Designing an antibody Fv against an RloB family protein

The target is an RloB family protein from Acidaminococcus intestini.

Target sequence: MTGRNGDEVYVLLDADSEQYKKEQIKEAISIGKNKNVNVIISNPCFELWFLLHFEYTTKYFSSNRELIKELKRYIKNYEKNLDVFTMLEDKQMDALKNAKKLHSVHAETRKQLGYVQNPETDIDILVDKLKS

Starting Fv, with heavy (HC) and light (LC) chains each numbered sequentially: VH: EVQLQESGPSLVKPSQTLSLTCSVTGDSIDNEKRSWIRKFPGNKLEYMGYIFYDDRYYYHPSLKSRISITRDTSKNQYYLQLNSVTTEDTATYYCASYRSDVWGAGTTVTVSS VL: DIVLTQSPATLSVTPGDSVSLSCRASQSVYQFLHWYQQKSHESPRLLIKYADNSESGIPSRFSGSGSGTDFTLSINSVETEDFGMYFCQQSKSRSYTFGGGTKLEIK

The two are predicted to dock like this:
């Protein structure tokens, strides 16, 4: 998934993707820095961003299925093509704060290992850019 | 164990400012939304407002011109100010932590001449 | 503001009865509806969050259901400690609101 904001390019990736190994994702991040492409990663997957609208958690999620199961405690009819934007619009500030807390908790380990931690999402960075 | 305790006057004269303090122990006030709720005579509840750790906040529209919720992280306290009170502001005032569902015991404030 | 209308205003029952309390929202709040109990001289206590998720330590006789605009709190076999006020509260909008309450009292 790619998007544009002015002259910037954003690529959204799930860390728990069956299509990519961890090392391929690390290489994509490195290439992105050199080519002015912003790689936005969610570990395990994008649905973590939705979950953070309802709760802060440091629980390790072994798969996107496990994370979606937790999300369904709040959105029982959740499906990947469901438009939840209107449903969650008034909760976005909560999600931003929770994502930033996860960055803080994972900061040292992420710096050391060079990779997004579980659970962690960079969607907050994109949302902050779109709001500026 | 997290505890919240309200403190402040029990009697305020009309047109004055009501000032209440919520003291939090066992948790940093910056860890979740901190709220003020009041219960009127007749058992009606009103969610007055809340504050986050980055000073973003929400006030009930009916109170927006008169209410202020602030904090002092060094004292681990947050505050309610309600300006220009009338007898309709007579209520029991609660401070509460939204996610953990921890409430103070409440403090009854009467607005009377 | 999203108005929450609770009914009935008062419910008189004998311990052992099963009851249902209604909360209707003026517009959809999806599942962002919560139930509180307040007994005399006590602070409110959260029973059910997000329509049907019971809080830790809440007796299993309490359950919630509904979504959108119509919500129900059910108490299966009311016990004497259950008498008091029950409030619904929505968190769909930033302007959180309470319903007017239902008083559960002994018949």

Every structure and outcome here comes from prediction rather than measurement.

Trial 1 combines HC Tyr53Asp with LC Tyr30Leu, Gln31Phe and Asn53Glu. For predicted binding, the set is highly detrimental. In the starting design, HC Tyr53 rests against target Lys97, LC Tyr30 against target Met87, and LC Asn53 hydrogen-bonds to the backbone of target Arg73, while LC Gln31 only grazes the surface. The variant cannot be placed reliably, and no single mutation can be blamed. The starting design remains the parent, the best design so far.

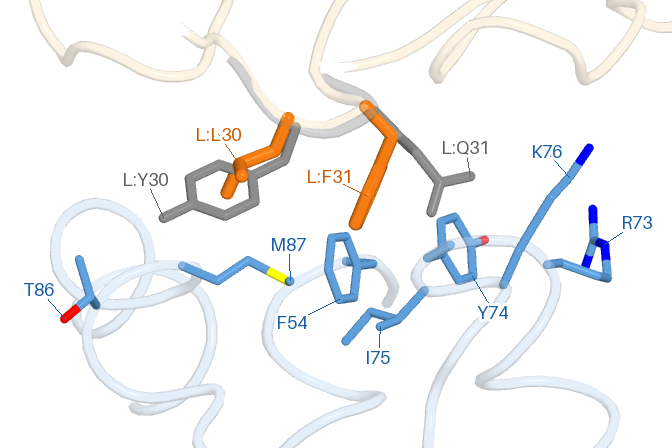
LC Gln31Phe and Tyr30Leu, with old side chains gray, new ones orange, and target residues including Tyr74 and Met87 blue. In every panel, a dashed line is a polar contact in that particular model; a bond that most other predictions lack is treated as absent in the text.

In trial 2, HC Arg56Phe strengthens predicted binding. The arginine in CDR-H2 lay against target Met93, and phenylalanine reaches both Met93 and Lys97. A neutral ring plausibly suits methionine and the lysine's hydrocarbon stem better than another positive charge does. Elsewhere, HC Arg99 gains a salt bridge to target Glu55, and LC Gln31 a hydrogen bond to the backbone of target Tyr74. This becomes the parent.

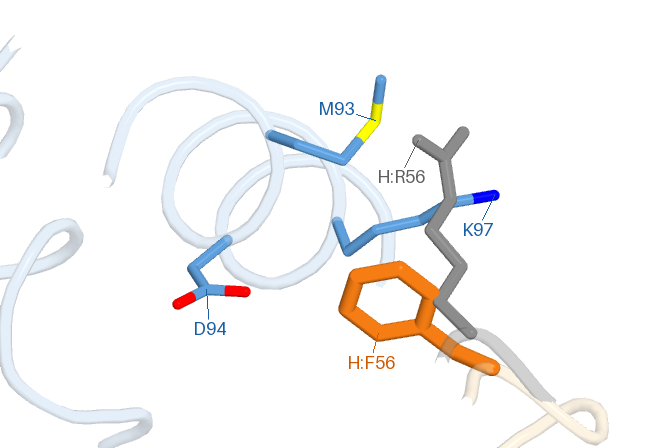
HC Arg56Phe beside target Met93, Asp94 and Lys97.

Trial 3 makes HC Tyr50His and Arg99Val with LC Asn53Tyr and Lys92Ser, and affinity is expected to fall sharply. Valine and serine cannot keep the parent's salt bridges, from HC Arg99 to target Glu55 and from LC Lys92 in CDR-L3 to target Asp90. That may explain the drop, though the other two mutations could contribute. The parent stays.

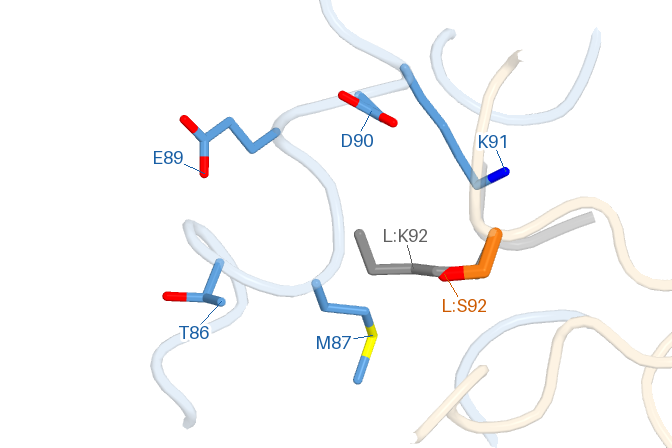
LC Lys92Ser near target Met87 and Asp90.

Introduced together in trial 4, LC Ser91Glu and Lys92Tyr are a large predicted setback. In the parent, LC Ser91 hydrogen-bonds through its backbone to target Lys91. The pair removes the positive partner of target Asp90 and adds an acid nearby, probably a poor electrostatic match. Neither is kept.

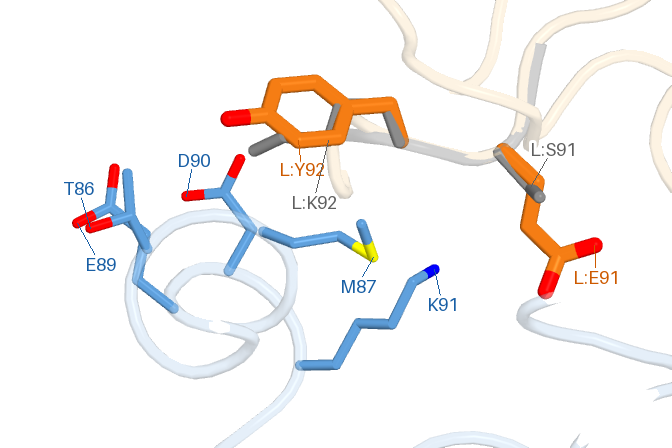
LC Ser91Glu and Lys92Tyr near target Asp90 and Lys91.

Trial 5, LC Lys92Arg with Ser93Leu, gives a binder predicted to be on par with the parent. Arginine loses the salt bridge to target Asp90, but leucine settles against that aspartate, and LC Arg94 now forms a salt bridge and hydrogen bonds with it. This handover may offset the losses, which include the HC Arg99 bridge. The parent is retained.

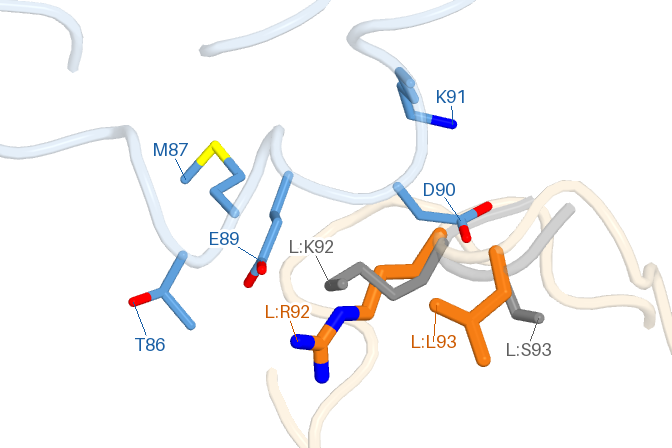
LC Lys92Arg and Ser93Leu around target Asp90.

Trial 6 carries HC Arg99Ala and LC Tyr30Trp, Lys49Tyr and Lys92Tyr, and computed affinity is greatly decreased. Replacing framework LC Lys49 should ease repulsion with target Arg73, but the bridges to target Glu55 and Asp90 again lose their binder partners, and the ring beside target Met87 grows. The effects cannot be separated, and the set is dropped.

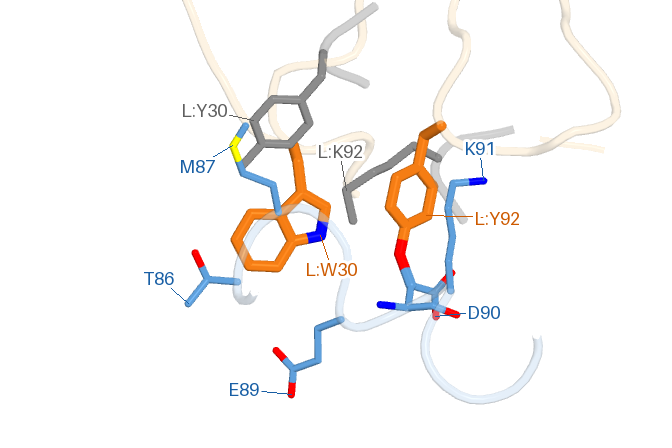
LC Lys92Tyr and Tyr30Trp near target Thr86, Met87 and Asp90.

Trial 7 is LC Lys92Glu alone, and for modelled binding it is severely detrimental. An acid replaces the lysine that paired with target Asp90, presumably turning attraction into repulsion. Together with the tolerated arginine variant, this suggests that CDR-L3 needs positive charge here. Lysine stays.

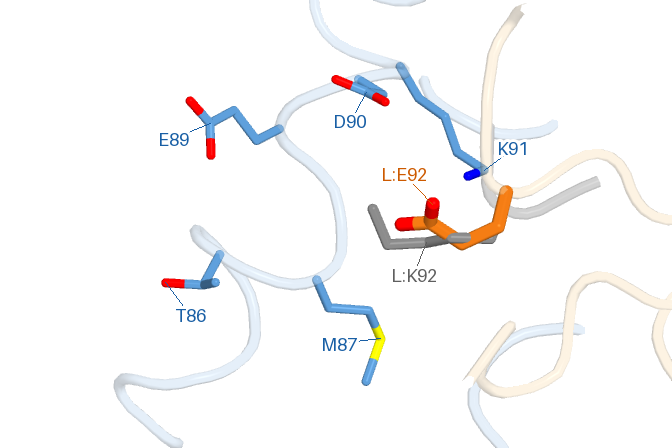
LC Lys92Glu near target Glu89 and Asp90.

In trial 8, HC Arg99Asn leaves predicted binding about unchanged. This CDR-H3 position gives up its salt bridge to target Glu55 and makes no lasting contact. The arginine also sat near target Arg73, so attraction and repulsion may have roughly cancelled. Losing it was therefore probably not the main trouble in trials 3 and 6. The parent stands.

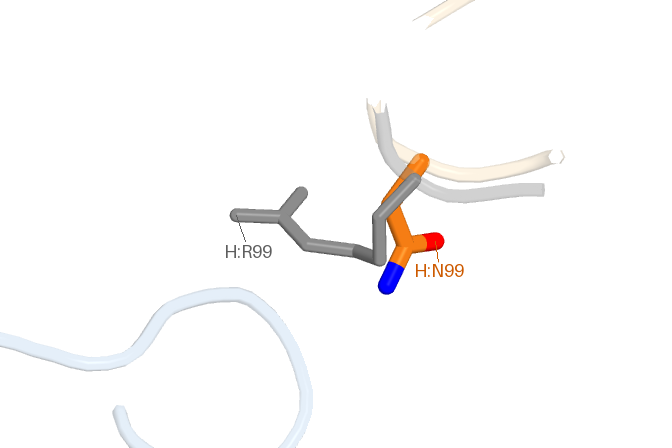
HC Arg99Asn, with no target residue close enough to draw.

With HC Tyr53Leu and LC Phe32Leu in trial 9, affinity is expected to drop steeply. In the parent, HC Tyr53 lies along target Lys97 and Lys101 and hydrogen-bonds to the Lys97 backbone, while LC Phe32 in CDR-L1 nestles among target Phe54, Met87 and Lys91. Leucine is hydrophobic but lacks a broad, flat face, which one or both sites may need. Both rings stay.

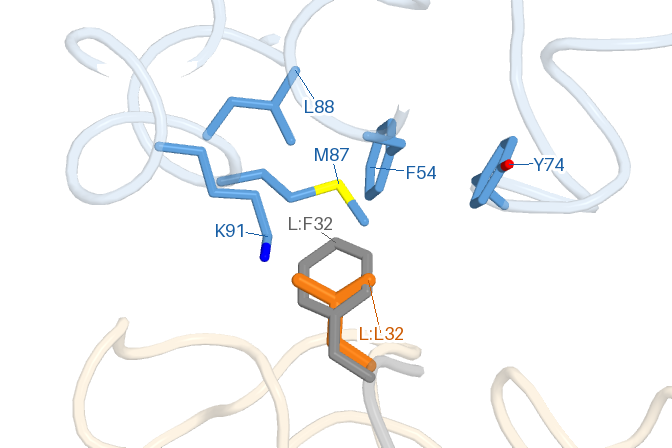
LC Phe32Leu among target Phe54, Met87 and Lys91.

Introduced alone in trial 10, HC Lys33Asp is a major setback for predicted binding. The CDR-H1 lysine forms a salt bridge with target Asp94, and the variant has no dependable modelled position. As in trial 7, bringing two acids together is the likely cause, and the mutation is discarded.

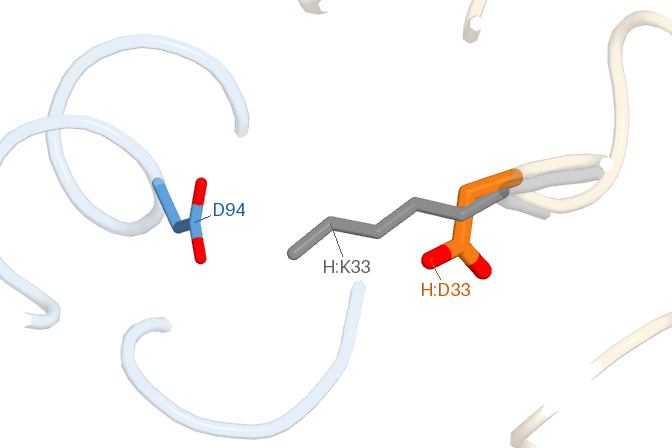
HC Lys33Asp opposite target Asp94.

Trial 11 joins HC Lys33Arg and Tyr50His to LC Tyr30Leu and Lys92Asn, giving a binder predicted to be far looser than the parent. Arginine preserves the charge facing target Asp94, which HC Tyr50 only brushed. However, asparagine cannot form a salt bridge with target Asp90, and leucine removes the ring on target Met87. The result says little about arginine itself, and nothing is kept.

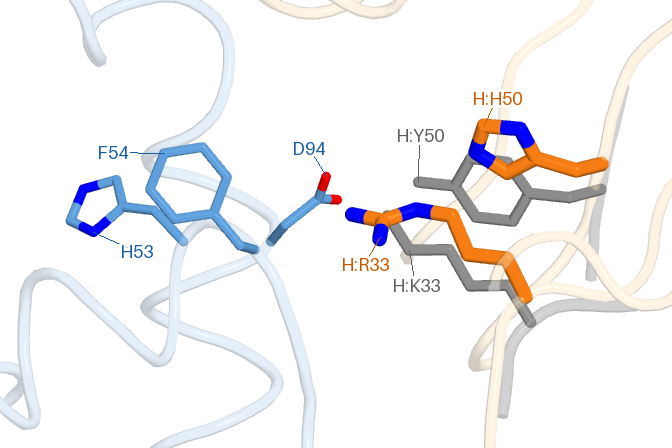
HC Lys33Arg and Tyr50His near target His53, Phe54 and Asp94.

Trial 12 pairs HC Tyr53Phe with LC Tyr30Asn, and computed affinity is much lower than the parent's. The first removes a hydroxyl that bonded to the backbone of target Lys97, and the second puts a small polar group where a ring covered target Met87. Either loss could be responsible, and both tyrosines remain.

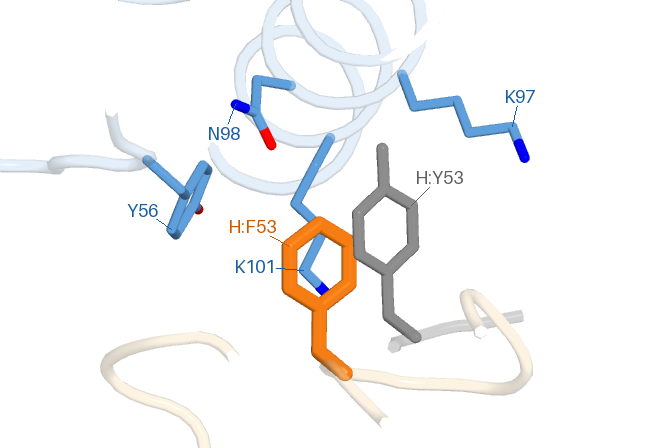
HC Tyr53Phe near target Lys97, Asn98 and Lys101.

Trial 13 combines HC Phe56Tyr and LC Phe32Gly. For predicted binding, the pair is strongly detrimental. One adds a hydroxyl to the ring on target Met93 and Lys97, while the other deletes the side chain lodged among target Phe54, Met87 and Lys91. The deletion looks more disruptive, though this trial alone cannot show it. The parent is unchanged.

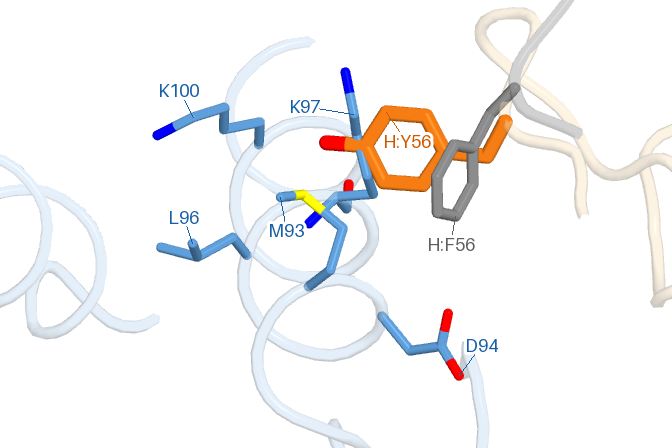
HC Phe56Tyr near target Met93, Asp94, Leu96 and Lys97.

In trial 14, HC Asn31Asp with Phe56Tyr strengthens modelled binding. The tyrosine keeps the contacts with target Met93 and Lys97 and adds hydrogen bonds to the side chain and backbone of target Asp94. HC Asp31 only skims target Tyr56 and Lys101, so the hydroxyl is the more visible explanation, although it is not isolated. Both mutations enter the parent, and suspicion for trial 13 falls more firmly on the glycine.

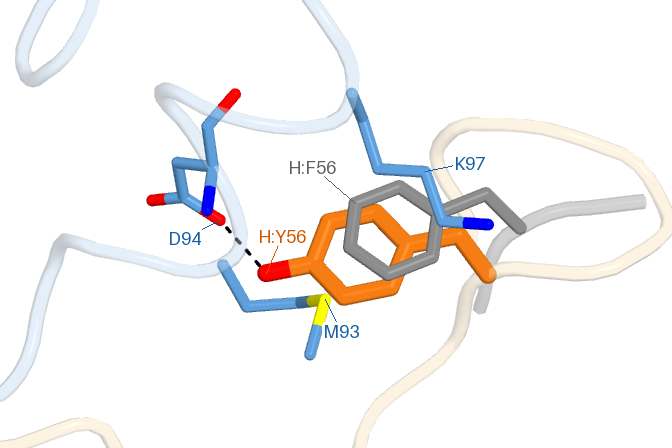
HC Phe56Tyr beside target Met93, Asp94 and Lys97.

With HC Phe52Tyr and Arg99His in trial 15, affinity is expected to increase. HC Phe52 in CDR-H2 leaned on target Asn98, whereas tyrosine hydrogen-bonds to it and rests against target Lys97, a contact HC Tyr53 loses. HC Arg99 had become marginal, and histidine makes no steady contact. A hydroxyl meeting a polar amide plausibly helps, and both mutations are carried forward.

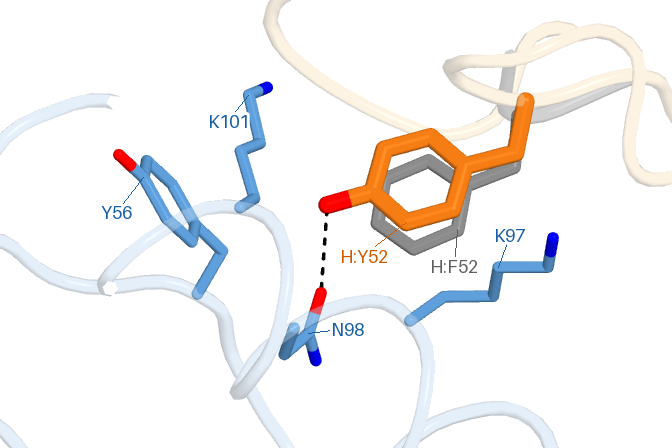
HC Phe52Tyr near target Lys97 and Asn98.

Trial 16 introduces HC Tyr98Gln and Ser100Leu with LC Tyr30Trp and Ser93Gly, and together they are a predicted improvement. Tryptophan extends the CDR-L1 contact from target Met87 to Thr86, perhaps through its larger face, while the other three touch the target lightly or not at all. Elsewhere, HC Asp31 gains a salt bridge to target Lys101 and LC Lys49 no longer sits near target Arg73, although HC Asp54 loses its bridge to target Lys97. No one mutation can take the credit, and all four are kept.

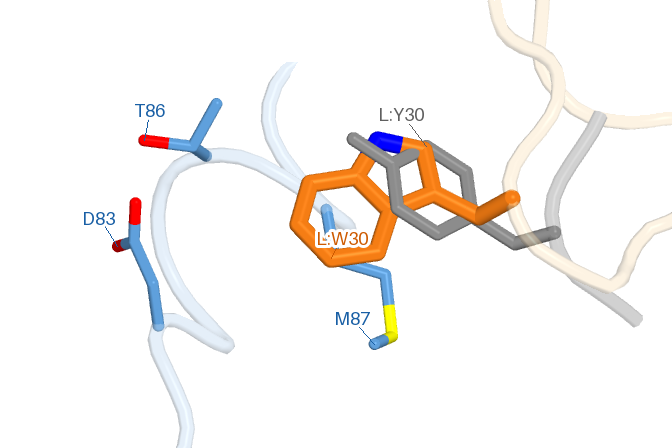
LC Tyr30Trp near target Asp83, Thr86 and Met87.

The result is the best design overall, predicted to bind far better than the start: VH: EVQLQESGPSLVKPSQTLSLTCSVTGDSIDDEKRSWIRKFPGNKLEYMGYIYYDDYYYYHPSLKSRISITRDTSKNQYYLQLNSVTTEDTATYYCASQHLDVWGAGTTVTVSS VL: DIVLTQSPATLSVTPGDSVSLSCRASQSVWQFLHWYQQKSHESPRLLIKYADNSESGIPSRFSGSGSGTDFTLSINSVETEDFGMYFCQQSKGRSYTFGGGTKLEIK

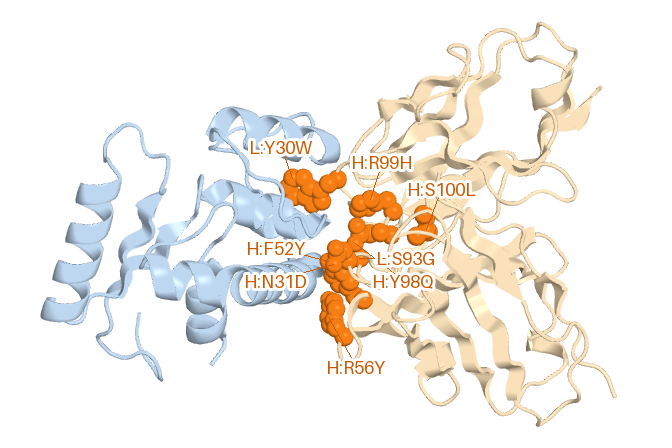
The final complex, with the target pale blue, the binder pale orange, and side chains that differ from the start as orange spheres.

The predictions favor a binder that answers this target's charges. Positive side chains at HC 33 and LC 92 meet target Asp94 and Asp90, and an acid at either position is enough for a large predicted loss. The target's lysines are met by aspartates in the final model: HC Asp30 and Asp31 at Lys101, HC Asp55 at Lys97, and LC Asp52 at Lys76.

They also favor two aromatic clusters. HC Tyr52, Tyr53 and Tyr56 cover the target helix from Met93 to Lys101 while hydrogen-bonding to its Asp94 and Asn98. LC Trp30 and Phe32 cover the patch around target Met87 and Phe54. HC 99, by contrast, tolerates change. Every variant that shrank the side chain at HC 53, LC 30 or LC 32 fared far worse, though always alongside other mutations, so the predictions favor keeping those rings large and avoiding any loss of positive charge opposite the target's two aspartates.